# Mutations in a minibinder against Ruminococcus pyruvate kinase

The target was pyruvate kinase from Ruminococcus, or possibly one domain of it.

Target sequence: MMIIDRFEGNTAVIETENGIISLPRTELPAEVREGDILIRENGSYIINKEATVKRRRKMSRKLRELLDGNSSPHK

Starting binder: SERILFAVVKRYAETGEMIYLYDYIQESPEPAELAERVAAILRRLEPTASPLTRRRIRHWIRKLQALLRRLAAQ

Predicted complex (target, then binder):
């Protein structure tokens, strides 16, 4: 799984299963954002929009559970 | 709960998942307070972090500082 961690100028820093790699933004779709999940398709990188939305929702729920109403007694 | 926040920040910096914590901060009831607390934790982690994690920490401190400047301008 390839996730855009951040941008450093014109370079995308990407988390992969095997570590961190860097790609020029010119090799990525123009609309890419931090947190987008990439797939390699036919020699190109494209955004996996379905996986991106699913992961953002999952992580949002996890963080709210860990950090928000951690004092709520009604579980 | 400060222990929980510290553990979350540490893990997310080490795993490259800070973007999701950054989203959480922006959506929280008091984003400036939480951003300051997270930035402080990141500064405490930086000296002993691996080179990769340290690079992430410096980037995310800069993003949190930019967020704080934006919030203060409102």
């Amino acid at each position: 799984m390839m996730i855009i961690d951040r941008f450093e100028g014109n370079t995308a820093v990407i988390e992969t299963e095997n570590g961190i790699i860097s790609l020029p933004r010119t090799e990525l779709p123009a609309e890419v954002r931090e947190g987008d999940i990439l797939i390699r398709e036919n020699g190109s990188y494209i955004i996996n929009k379905e996986a991106t939305v699913k992961r953002r929702r999952k992580m949002s729920r996890k963080l709210r559970e860990l950090l928000d109403g951690n004092s709520s007694p009604h579980k | 709960s400060e222990r929980i926040l510290f553990a979350v920040v540490k893990r997310y910096a080490e795993t490259g998942e800070m973007i999701y914590l950054y989203d959480y901060i922006q959506e929280s009831p008091e984003p400036a307070e939480l951003a300051e607390r997270v930035a402080a934790i990141l500064r405490r982690l930086e000296p002993t972090a691996s080179p990769l994690t340290r690079r992430r920490i410096r980037h995310w401190i800069r993003k949190l500082q930019a967020l704080l400047r934006r919030l203060a301008a409102q």

All structures and binding changes described here were predicted by a computational model, and none was measured.

## Binder helix 2 and the target's helical face

The first variant combined L21R and K63R. Binder L21, on helix 2, had only grazed target L63 and L67, while binder K63, on helix 4, had formed a salt bridge with target E34. Taken together, the mutations were predicted to leave binding far weaker than in the incumbent (the best design so far, here the starting binder). The variant could not be placed on the target with confidence. A charge beside two leucines may have been costly, but the effects of the two mutations could not be separated.

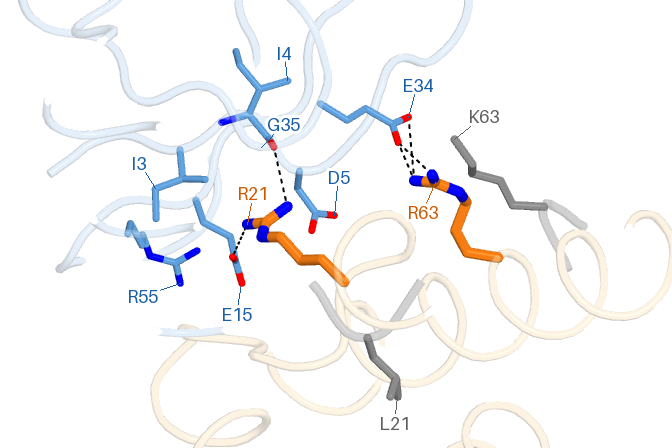
L21R and K63R, with old side chains in gray, new ones in orange, and target residues including D5, E15, E34 and R55 in blue. Each close-up shows one of several predicted models, with close polar atoms joined by dashes; some don't hold up in repeat predictions, and the text doesn't count them.

Y24R replaced a tyrosine that lay against target L63, R64, L67 and D68 and hydrogen-bonded to D68. In the model, this binder underperformed the incumbent by a wide margin. The arginine touched target L63 and formed a salt bridge with D68, but lost R64 and L67. An ion pair was apparently a poor exchange for the ring's broad packing.

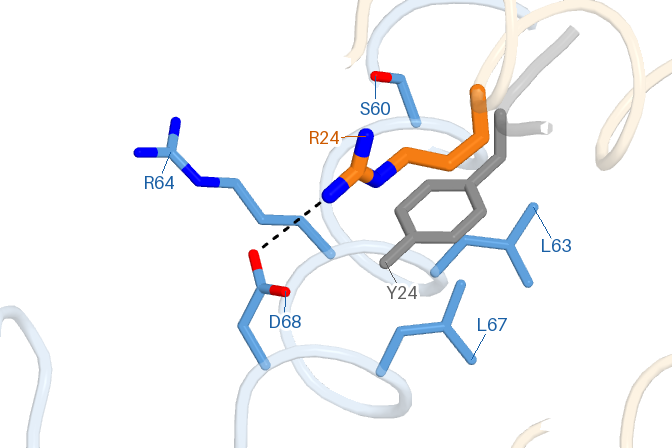
Y24R beside target L63, R64, L67 and D68.

Y24V altered the same tyrosine and came with K63Y, at the lysine paired with target E34. With both made, the binder was expected to bind worse. The valine met target S60, L63 and R64 but not L67 or D68, and the new tyrosine lay against E34 and hydrogen-bonded to it. Binder L21 also settled against target L63, and binder E27 paired with target R64. These gains seemingly did not make up for the lost ring, the lost lysine salt bridge, or both.

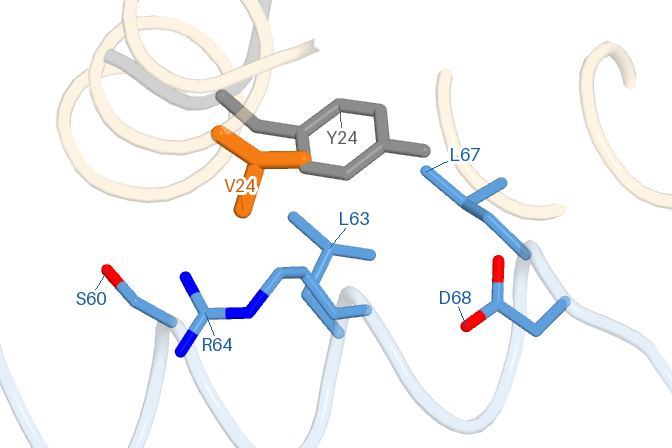
Y24V with target S60, L63, R64, L67 and D68.

L21A shortened the leucine that brushed target L63 and L67. Taken alone, it was predicted to give looser binding than the incumbent. The alanine kept only a glancing contact with target L63, and binder V8 lost its contact with target L67. The leucine may therefore have supported the neighboring hydrophobic packing despite making little contact itself.

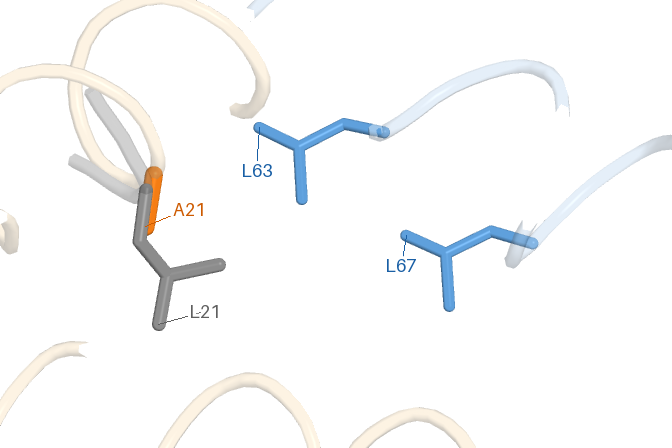
L21A near target L63 and L67.

Y24L put an aliphatic side chain in place of the ring spanning target L63, R64, L67 and D68. This binder fell short of the incumbent in predicted binding. The leucine retained the first three partners but lost D68, suggesting that the tyrosine's reach and hydroxyl added something beyond hydrophobic bulk.

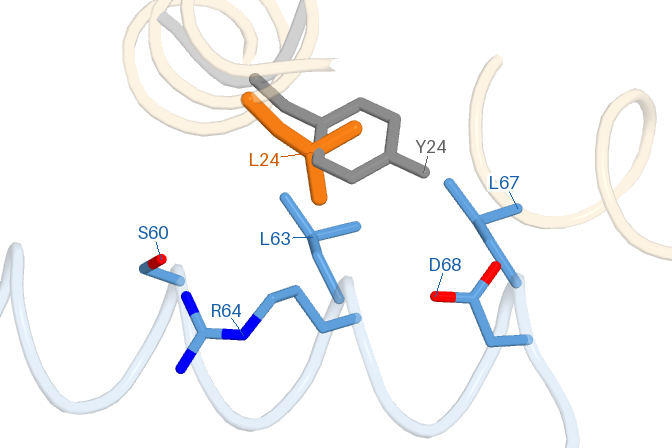
Y24L beside target L63, R64, L67 and D68.

Y24S kept a hydroxyl at that site but removed the ring. With this mutation, computed binding was worse. The serine touched only target L63. Binder L21 gained packing there too, but binder Y12 lost it, and binder L5 and V8 parted from target L67. A hydroxyl on so short a side chain probably could not reach target D68, and the surrounding packing appeared to loosen.

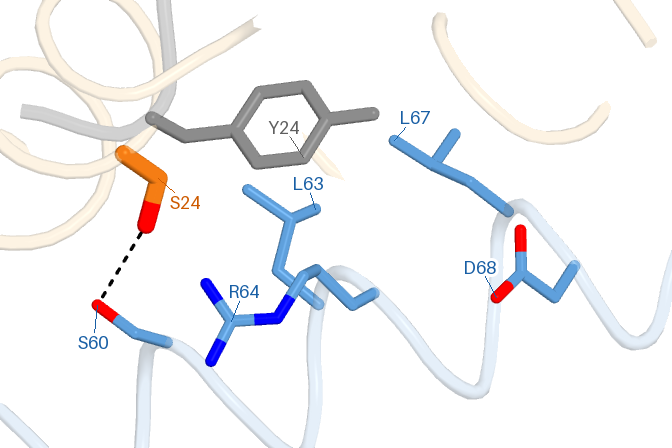
Y24S with target S60, L63, R64, L67 and D68.

## The target's strands and the patch around M59

R56W, on binder helix 4, replaced an arginine that formed salt bridges with target D5 and E15 while lying near the like-charged R6. On its own, it was predicted to weaken binding relative to the incumbent. The tryptophan rested on target D5 and R6 but could form neither salt bridge. Pairing with the two carboxylates likely outweighed any repulsion from R6.

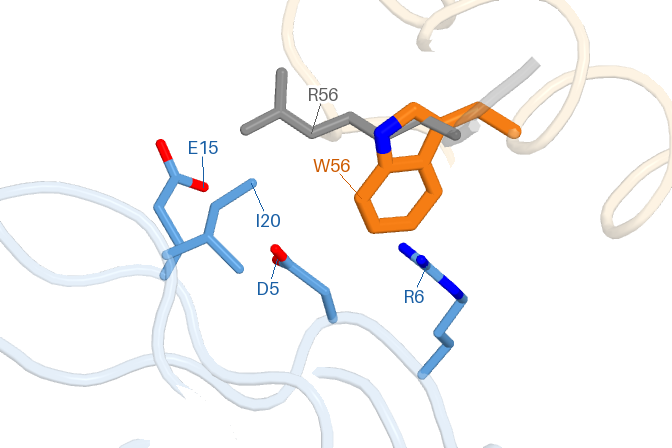
R56W among target D5, R6, E15 and I20.

S1L and Y12D were made together. Binder S1, in the terminal loop, had touched target N70, and binder Y12, on helix 1, had lain against target M59 and L63. The modelled binder trailed the incumbent by a large margin. No reliable binding pose emerged. A carboxylate facing nonpolar residues was a plausible cause, although this pair did not isolate either mutation.

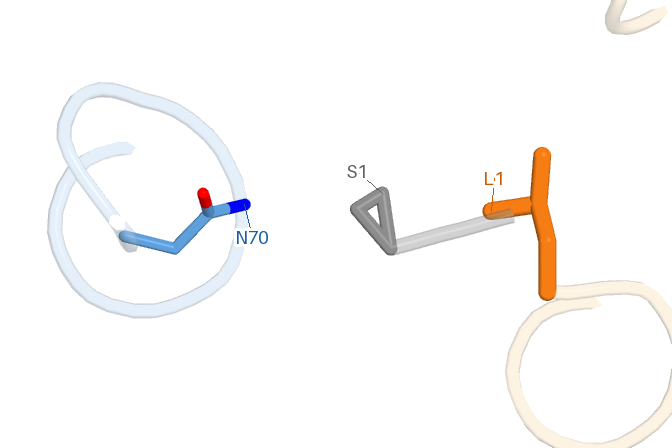
S1L near target N70, with the variant laid onto the earlier design's pose.

Y20L removed a helix 2 tyrosine that contacted target R55, R56 and M59 and hydrogen-bonded to R55. Once this mutation was made, the binder was expected to bind far worse. The leucine kept target R56 and M59 but lost R55 altogether, and binder V8 lost target L67. The site seemed to call for both a broad ring and a polar tip.

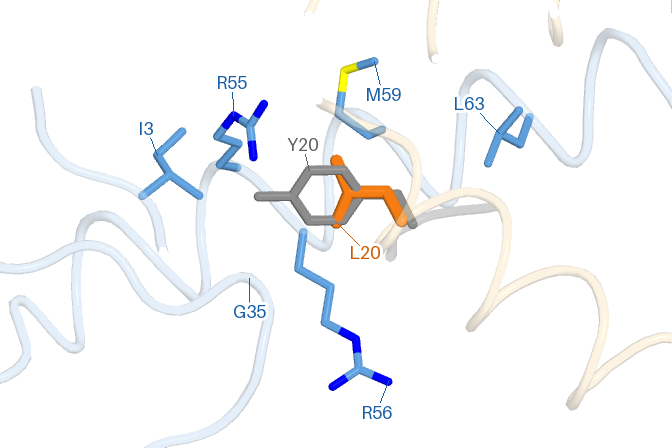
Y20L with target G35, R55, R56 and M59.

H59K changed a helix 4 histidine that rested against target R6. By itself, it gave a variant predicted to bind less tightly than the incumbent. The lysine left R6 and only skimmed target E34, while binder Y12 lost contact with target M59. A compact, largely neutral ring probably suited the target arginine better than another positive charge did.

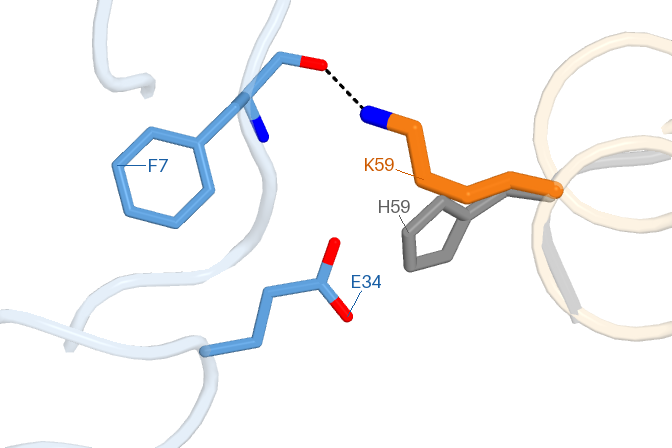
H59K near target F7 and E34, with the old binder laid onto the new pose.

Y12D was next made singly, replacing the ring that covered target M59 and L63. This binder greatly underperformed the incumbent in the prediction. Again no dependable pose was found, so Y12D was sufficient for a large loss without S1L. The likely cause was the exchange of aromatic packing for a short, charged group on a hydrophobic surface.

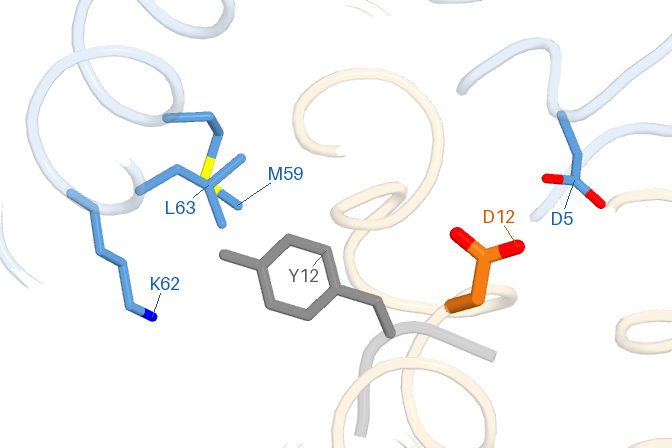
Y12D near target M59, K62 and L63, with the variant laid onto the earlier design's pose.

## The binder's outer surface and the start of helix 2

E36R reversed a charge on binder helix 3, at a position with no persistent target contact. With this mutation, the binder was predicted to bind better, and it became the incumbent. The arginine made no persistent contact either, so contacts did not explain the gain. An effect on overall charge or on the binder's own fold was possible.

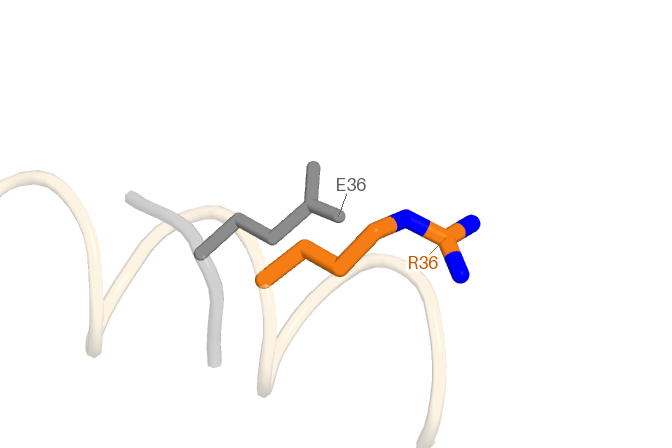
E36R, with no target residue close enough to be drawn.

L52R, made on the E36R background, replaced a helix 4 leucine lying against target I20. Taken alone, it left predicted binding about as tight as the incumbent's and was not kept. The arginine still touched I20, presumably because its aliphatic stem could stand in for leucine.

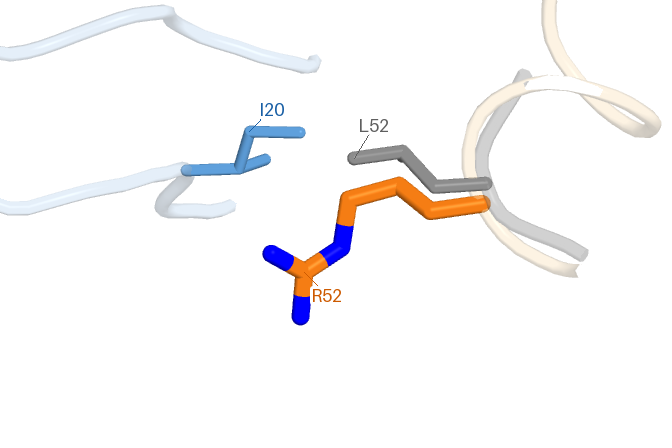
L52R beside target I20.

I19P changed a residue early in helix 2 that sat against target loop residues E34 and G35. In the model, this binder outbound the incumbent and replaced it. Proline kept both contacts. Binder Y20 now also lay against target G35 and hydrogen-bonded to its backbone, and binder E17 reached target M59. Proline is often tolerated near the start of a helix, where its rigidity may have positioned these neighbors more favorably.

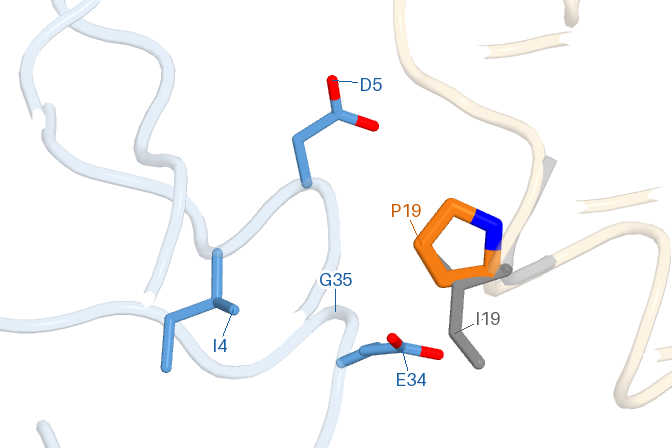
I19P with target I4, D5, E34 and G35.

K10R and E17K came together. Binder K10, on helix 1, had no lasting target contact, whereas binder E17 formed a salt bridge with target R55 and touched M59. With both made, the binder was expected to bind better, and both were carried forward. R10 made no lasting contact either, while K17 kept target M59, lost the salt bridge and lay near the like-charged target K62. These contacts did not account for the gain, and neither mutation could be credited separately.

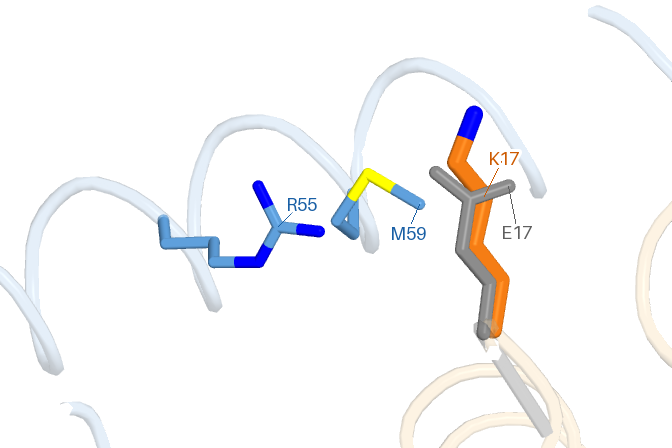
E17K near target R55 and M59.

R10E and E33S altered positions on binder helices 1 and 3, neither in stable contact with the target. The variant was predicted to bind about as tightly as the incumbent and was set aside. Neither new residue engaged the target, consistent with tolerant positions, although offsetting effects could not be excluded.

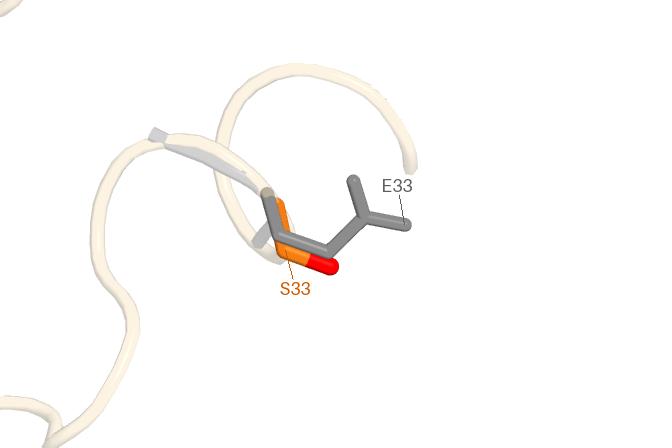
E33S, with no target residue near enough to be shown.

E46Y replaced a helix 3 glutamate that also lacked a regular target partner. This binder roughly matched the incumbent in computed binding and was not retained. The tyrosine found no partner on the target. Binder R56 lost its salt bridge with target E15, suggesting that this pairing was dispensable while the one with D5 remained.

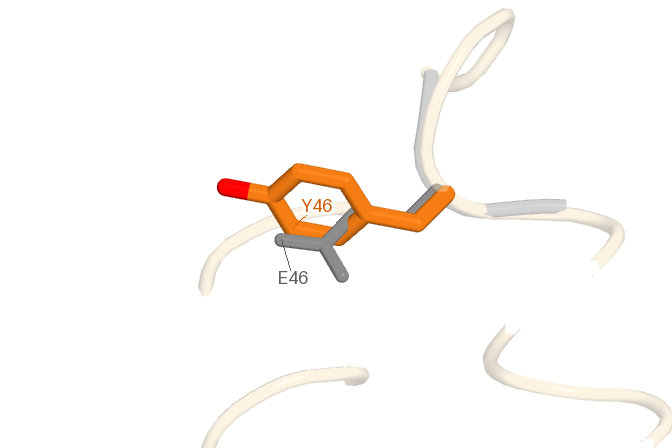
E46Y, with no target residue within drawing range.

## The whole interface

The best design carried K10R, E17K, I19P and E36R, and was predicted to bind far better than the starting binder, with a confidently modelled interface.

Final binder: SERILFAVVRRYAETGKMPYLYDYIQESPEPAELARRVAAILRRLEPTASPLTRRRIRHWIRKLQALLRRLAAQ

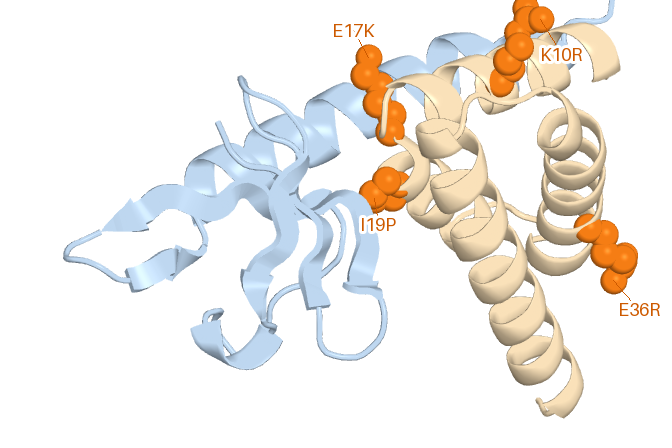
The whole final complex, with the target in pale blue, the binder in pale orange, and side chains that differ from the start as orange spheres.

On the target's helical face, the predictions favored aromatic and nonpolar cover for M59, L63, L66 and L67. Binder Y12, Y20 and Y24 supplied it alongside L5 and V8, with leucine preferred to alanine at position 21. Tyrosine beat leucine at both 20 and 24, probably because it joined packing to hydrogen bonds, from Y20 to target R55 and the G35 backbone and from Y24 to target D68.

At the target's loop and strands, the predictions favored proline at binder position 19 against E34 and G35, arginine at 56 facing D5 and E15, and histidine at 59 against R6. Salt bridges from binder D23 to target R33 and R56, and from binder K63 to target E34, were also present, though neither residue was tested alone. Arginine at binder position 36 and the R10 and K17 pair were favored for reasons the contacts left open.

The changes to avoid in the binder, according to the model, were replacing the interface tyrosines, putting charge against the target's hydrophobic patch, and giving up R56 or H59 opposite its strands.